Interviewer: The target is an N-acetyltransferase from Pseudoclavibacter, possibly just one domain of it: MDGMSGTVFRQDTESERFVLRDEEGALLSAVDYRVNGPVIALTHVFTPPALRGRGWAAEAMRHTVDHIAQQGDLRVRPSCWYAARWFERHPERASLLVDASAAH

The starting nanobody, numbered sequentially, is: QVQLVESGGGLVQPGGSLRLSCAASGSTSSISAMGWYRQAPGEQRESVASMDSEGEATYADSVKGRFTISRDNAKNTVALQMNSLKPEDTAVYYCHALSFRGFGARVYWGQGTQVTVSS

The predicted pose of the binder on its target:
């Protein structure tokens, strides 16, 4: 695969995380999730301390959100501070969020 | 719970202007971002303009320079001033708000207001 910036993105369904790695397999950032029915909660965003401040968490979030949107069957609940902040800064993705107004 | 009510839609000729308004009521203390989406027949809905919790506005490229979002936090309202309207702006416009409560952020949507730009 010809990855942009030399990164590889995967969903690891066994560990319930989305993982962004470099071409050598080193972890750049990961997004933990849990699925309950039609909802995928993004519960934690991790970047190794030595790599923080370089934008890897934001890249991992973008890949994660793109992946979820492409599958099309889940609504997103950002359940950690970083994920919630990411959605505030990317209003074009708000339609993917759990719709609280539809609760009747 | 948060309720969002849009107003200000209607029929206008090309080159005209409209101002949309959206009022939030209910449990509004947790609202962090507010904005506008639109959906034309046969199209995907798209973000038009949004204002985040720090007051920074984001606009779709197709509306920059023509549309202006503003927000009154004391009144929990967001408005969209739409100038130089084009037929391509014809759509149902939806107010949305992000709310952080408990263990996660969620989105609220208004009912939508129709904007039609036609001669």
């Amino acid at each position: 695969m010809d990855g942009m910036s030399g990164t590889v993105f995967r969903q690891d369904t066994e560990s319930e995380r989305f993982v962004l790695r470099d071409e050598e397999g080193a972890l750049l950032s990961a997004v933990d999730y849990r699925v309950n029915g039609p909802v995928i909660a993004l519960t934690h965003v991790f970047t190794p301390p030595a790599l923080r401040g370089r934008g890897w968490a934001a890249e991992a979030m973008r890949h994660t959100v793109d992946h979820i949107a492409q599958q099309g069957d889940l609504r997103v609940r950002p359940s950690c501070w970083y994920a919630a902040r990411w959605f505030e800064r990317h209003p074009e993705r708000a339609s993917l969020l759990v719709d609280a107004s539809a609760a009747h | 719970q948060v309720q969002l009510v849009e107003s200000g839609g209607g029929l206008v000729q090309p080159g005209g202007s409209l101002r949309l308004s959206c009022a939030a009521s209910g449990s509004t203390s947790s609202i962090s971002a507010m904005g506008w989406y639109r959906q034309a027949p046969g199209e995907q809905r798209e973000s038009v303009a949004s204002m985040d919790s720090e007051g920074e506005a984001t606009y779709a490229d197709s509306v920059k320079g023509r549309f202006t979002i503003s927000r009154d936090n004391a009144k929990n309202t967001v408005a969209l001033q739409m100038n130089s309207l084009k037929p391509e702006d014809t759509a149902v416009y939806y107010c949305h708000a992000l709310s952080f409560r408990g263990f996660g952020a969620r989105v609220y949507w208004g009912q939508g207001t129709q904007v039609t730009v036609s001669s």

Designer: All structures and binding outcomes here are computed predictions, not laboratory measurements.

Interviewer: The first step is S50V+S53N, in CDR2. Ser50 rests against target Pro91, and Ser53 hydrogen-bonds to target Glu88. Is the variant expected to keep, gain or lose binding?

Designer: It is likely to lose a great deal, so the start remains the parent. No reliable bound arrangement emerges, and neither edit can be singled out.

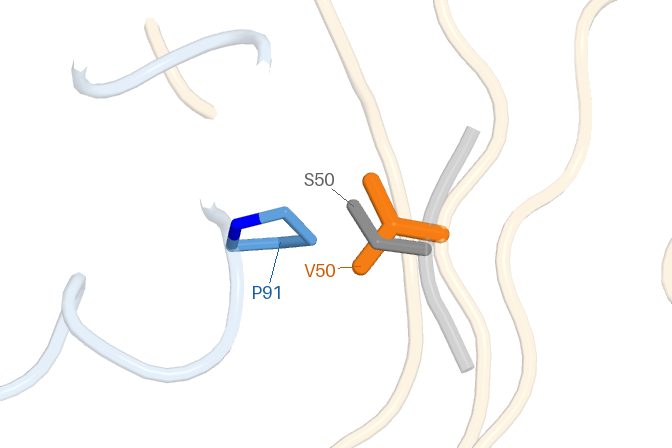
S50V beside target Pro91, with the old side chain gray, the new one orange and target residues blue. Each close-up shows one of several predicted models, with close polar atoms joined by dashes; the discussion ignores those that don't recur across predictions.

Interviewer: In CDR3, Arg106 lies against target Ala100. Does R106D improve, impair or maintain binding?

Designer: It likely improves it, and becomes the parent. Aspartate keeps that contact, while binder Phe103 trades a backbone hydrogen bond with target Ser79 for one with Cys80. Removing a positive charge near target Arg77 may relieve repulsion.

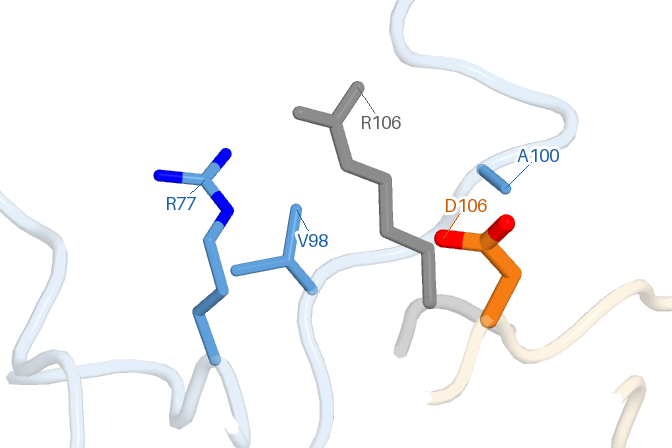
R106D with target Arg77, Val98 and Ala100.

Interviewer: Next is S53E+F103D. Ser53 now only grazes target Glu88, and Phe103, in CDR3, has that bond to Cys80. Does this variant bind less well than the parent?

Designer: Yes, less well in the prediction, so both edits are dropped. Glu53 finds no lasting partner, while Asp103 keeps the bond and touches target Cys80 and Trp81. Added negative charge near target Glu88 could be responsible, but the edits aren't separated.

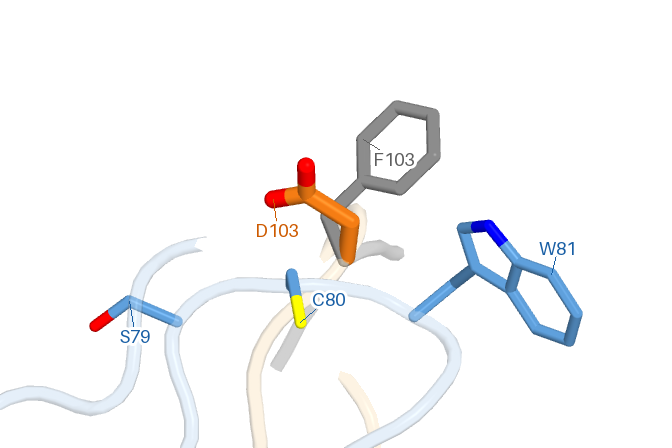
F103D with target Ser79, Cys80 and Trp81.

Interviewer: Asp52, in CDR2, forms a salt bridge with target Arg89, and Ala105, in CDR3, touches target Ala84. Is D52L+A105L favourable or unfavourable?

Designer: Favourable, as modelled, and both edits carry forward. Leu52 gives up the bridge and only brushes target Glu88 and Arg89, while Leu105 spans target Ala84 and Phe87. Covering more of that helix's nonpolar surface may help, though either edit could supply the gain.

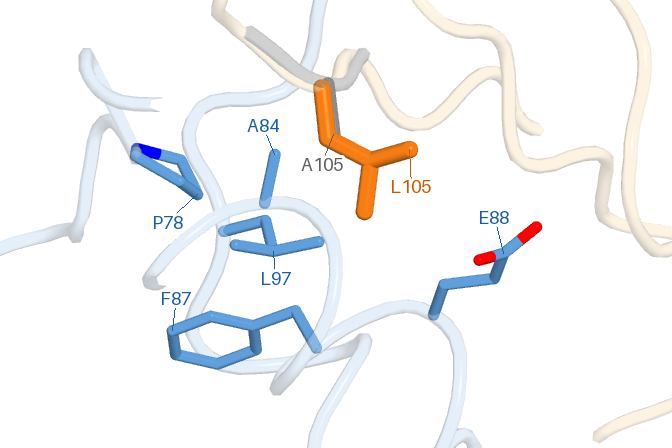
A105L with target Pro78, Ala84, Phe87, Glu88 and Leu97.

Interviewer: Tyr108, in CDR3, lies across target Ala100 and Ser101. Does Y108L make a stronger or weaker binder?

Designer: A much weaker one is predicted, so tyrosine stays. Leucine touches Ser101 but loses Ala100. A branched side chain may cover this loop less well than a flat ring.

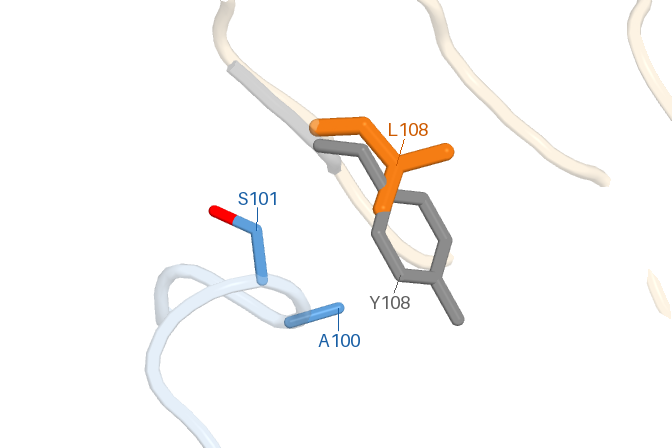
Y108L with target Ala100 and Ser101.

Interviewer: Asp106 touches target Ala100. Is the D106W variant tighter or looser than the parent?

Designer: Neither; predicted affinity is about level, and aspartate stays. Tryptophan reaches target Arg77, Val98, Ala100 and Ala103, but binder Glu54 loses a salt bridge with target Arg89, and binder Tyr108 leaves target Ser101. The gains and losses may cancel.

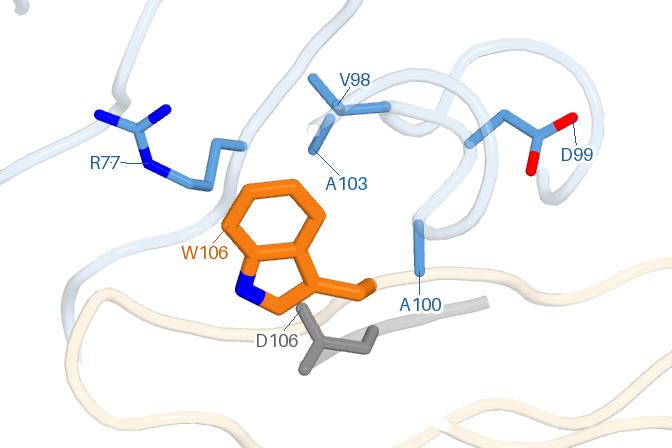
D106W with target Arg77, Val98, Asp99, Ala100 and Ala103.

Interviewer: Val107, in CDR3, sits against target Leu97 and pairs its backbone with target Ala100. What is expected of V107W?

Designer: A large loss of binding, so it is set aside. Tryptophan touches target Pro78, Leu97, Val98 and Ala100 and hydrogen-bonds to Val98's backbone, but the Ala100 pairing disappears. Binder Trp109 also loses its bond to target Ser101, and binder Leu105 leaves target Phe87. The bulk probably pries the chains apart.

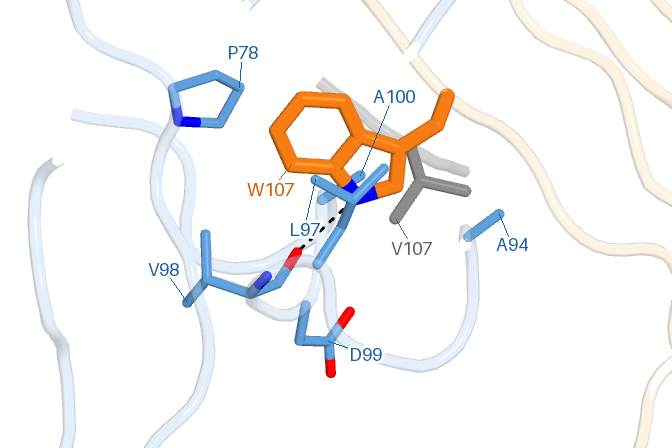
V107W with target Pro78, Ala94, Leu97, Val98, Asp99 and Ala100.

Interviewer: Back at Tyr108, over target Ala100 and Ser101, how would you estimate the effect of Y108F?

Designer: It likely maintains binding, and the parent is unchanged. Phenylalanine keeps both contacts, suggesting that the ring matters more than the hydroxyl.

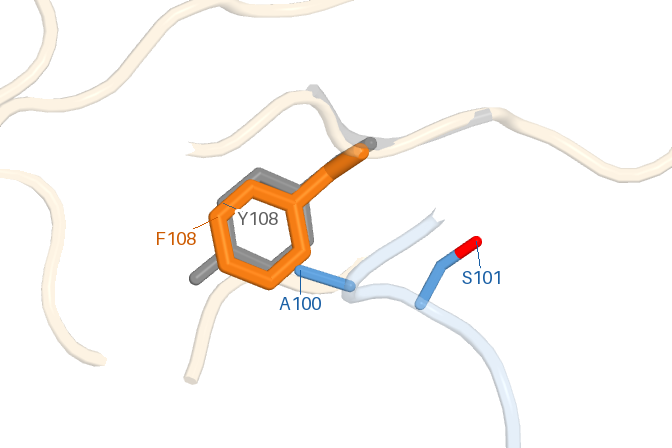
Y108F with target Ala100 and Ser101.

Interviewer: V107M replaces the valine that meets target Leu97 and Ala100. Does it bind less well?

Designer: Yes, it is predicted to, so valine stays. Methionine keeps both interactions and adds target Asp99, so the contacts don't explain the loss. Compact, beta-branched valine may better support an extended backbone.

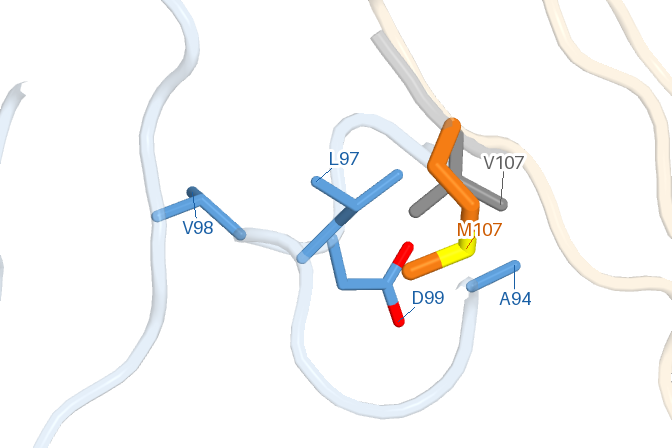
V107M with target Ala94, Leu97, Val98 and Asp99.

Interviewer: Is Y108N, replacing the ring on target Ala100 and Ser101, favourable or unfavourable?

Designer: Unfavourable in the model, and it is dropped. Asparagine scarcely reaches Ala100, and neighbouring binder Trp109 loses its hold on target Asp99 and Ser101. The ring may steady this whole stretch.

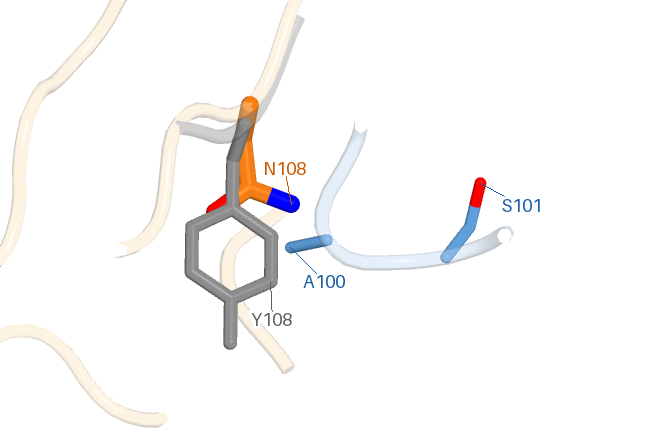
Y108N with target Ala100 and Ser101.

Interviewer: Leu52 just brushes target Glu88 and Arg89. Does L52Y give a stronger or weaker binder?

Designer: Neither; predicted binding is about equivalent, and leucine stays. Tyrosine hydrogen-bonds to both residues' backbones and lies against them and target Pro91. Binder Glu54 loses its bridge to Arg89, however, perhaps offsetting that.

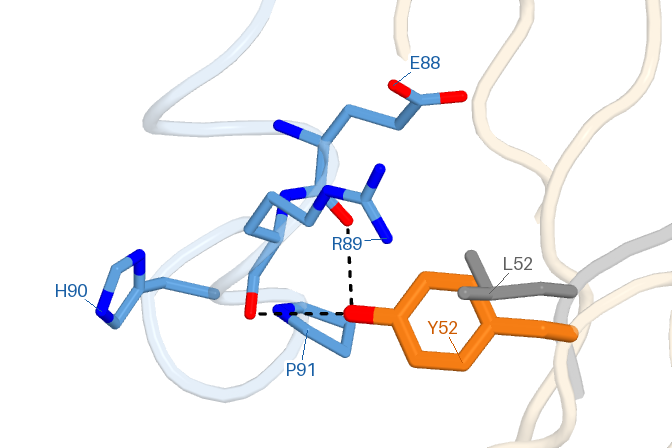
L52Y with target Glu88, Arg89, His90 and Pro91.

Interviewer: With Y108P in place of the tyrosine on target Ala100 and Ser101, is binding tighter or looser?

Designer: Far looser by prediction, with no dependable complex, so the parent stands. Proline lacks the aromatic ring and constrains the backbone, which could disrupt the pairing next door at binder Val107.

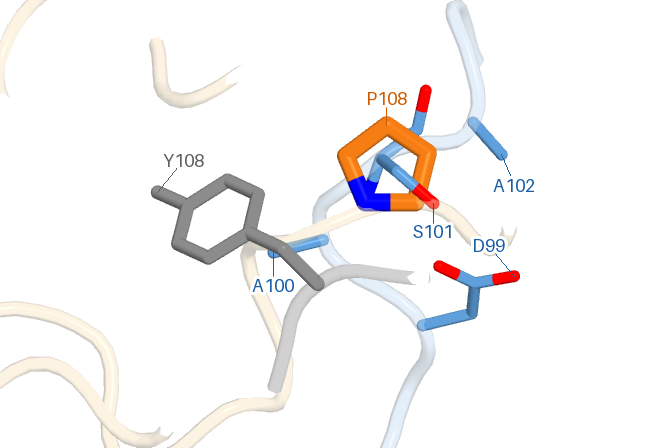
Y108P laid onto the parent's pose, with target Asp99, Ala100, Ser101 and Ala102.

Interviewer: Phe100, in CDR3, rests on target Ala84 and Glu88. Should F100R keep, gain or lose binding?

Designer: It is likely to gain, and becomes the parent. Arginine lies along target Trp81 and Ala84 and forms a salt bridge with Glu88. Binder Leu105 shifts from target Phe87 to bond with Pro78's backbone, and binder Glu54 loses its Arg89 bridge. Arginine's long stem and charged tip plausibly suit a nonpolar patch bordered by an acid.

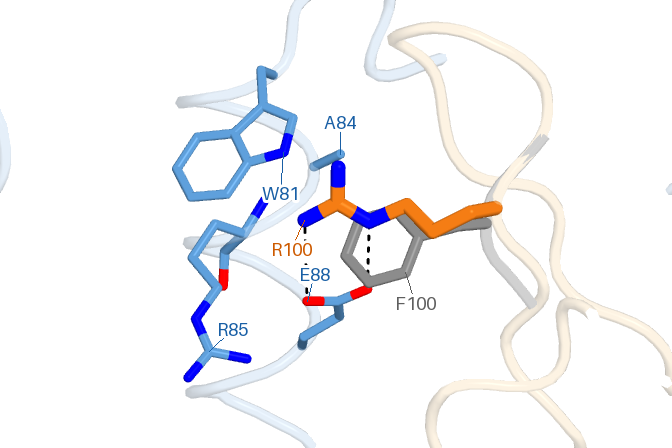
F100R with target Trp81, Ala84, Arg85 and Glu88.

Interviewer: Phe103 now touches target Cys80 and pairs its backbone with target Trp81. Does F103Y improve, impair or maintain binding?

Designer: It likely maintains it, and phenylalanine stays. Both interactions persist, and the hydroxyl appears to add nothing.

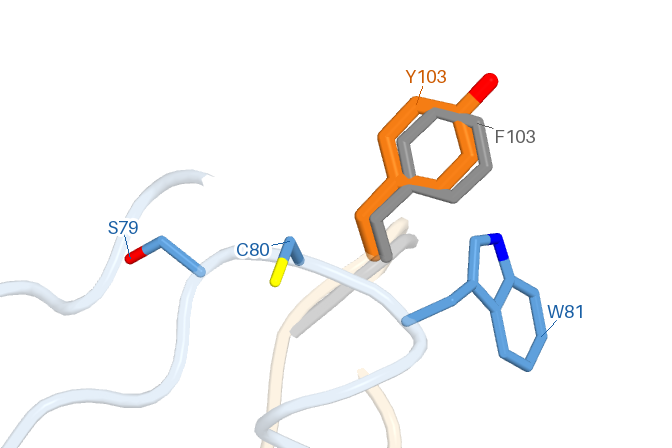
F103Y with target Ser79, Cys80 and Trp81.

Interviewer: Leu98, in CDR3, sits against target Glu88. Does the L98S variant bind less well?

Designer: Yes, much less well in the prediction, so leucine stays. Serine hardly reaches Glu88, and the binder's framework Tyr37 loses hydrogen bonds to the backbones of target Glu92, Ala94 and Ser95. Leucine's bulk probably seats the helix so those bonds can form.

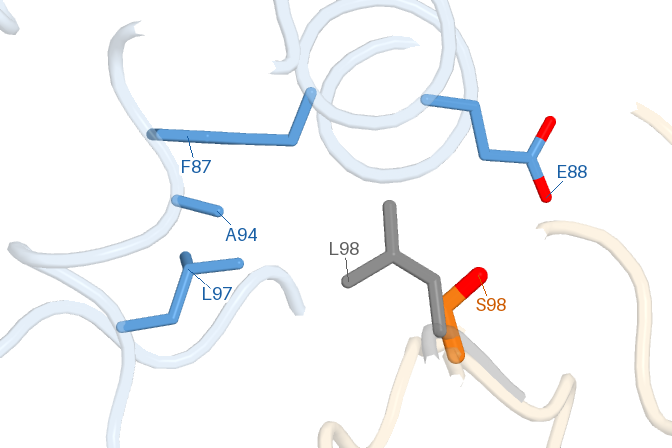
L98S with target Phe87, Glu88, Ala94 and Leu97.

Interviewer: Is F103V, replacing the phenylalanine at target Cys80 and Trp81, favourable or unfavourable?

Designer: Neither; it looks neutral in the model, and the parent is kept. Valine still touches Cys80 but lacks the Trp81 bond, so neither that bond nor the ring seems essential.

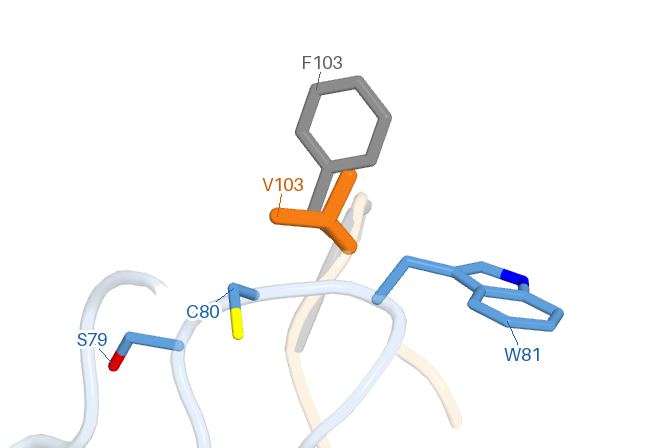
F103V with target Ser79, Cys80 and Trp81.

Interviewer: Which design comes out best overall?

Designer: The one carrying D52L+F100R+A105L+R106D, with a confidently modelled interface and far better predicted binding than the start: QVQLVESGGGLVQPGGSLRLSCAASGSTSSISAMGWYRQAPGEQRESVASMLSEGEATYADSVKGRFTISRDNAKNTVALQMNSLKPEDTAVYYCHALSRRGFGLDVYWGQGTQVTVSS

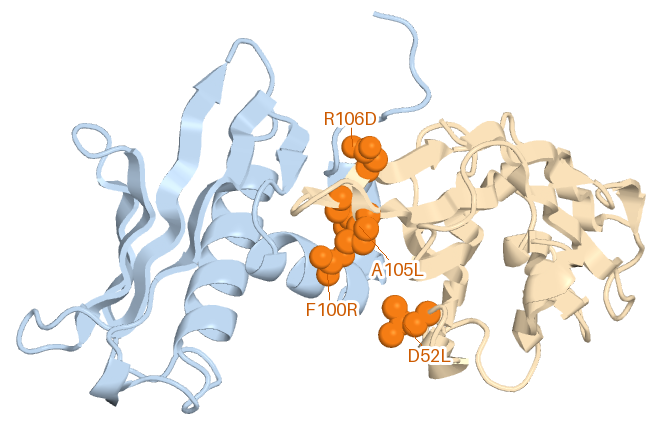
The final complex, target pale blue and binder pale orange, with side chains that differ from the start as orange spheres.

Interviewer: What does this target want from a binder?

Designer: Along the target's Leu97 to Ser101 stretch, the predictions favor a compact valine at binder position 107 and an aromatic ring at 108, with Trp109 alongside. Against the helices, they favor Leu98, apparently supporting Tyr37's hydrogen bonds, and Arg100 pairing with target Glu88. Leucines at 52 and 105 help as a pair, and in the final model binder Glu54 and Glu56 pair with target Arg85 and Arg89.

Position 106 does better with aspartate than arginine and tolerates tryptophan. Position 52 also accepts tyrosine, and 103 accepts tyrosine or valine. The predictions argue against larger residues at 107, non-aromatic ones at 108, serine at 98, and the combinations S50V+S53N and S53E+F103D. Extra contacts alone are a poor guide, especially when they displace existing interactions.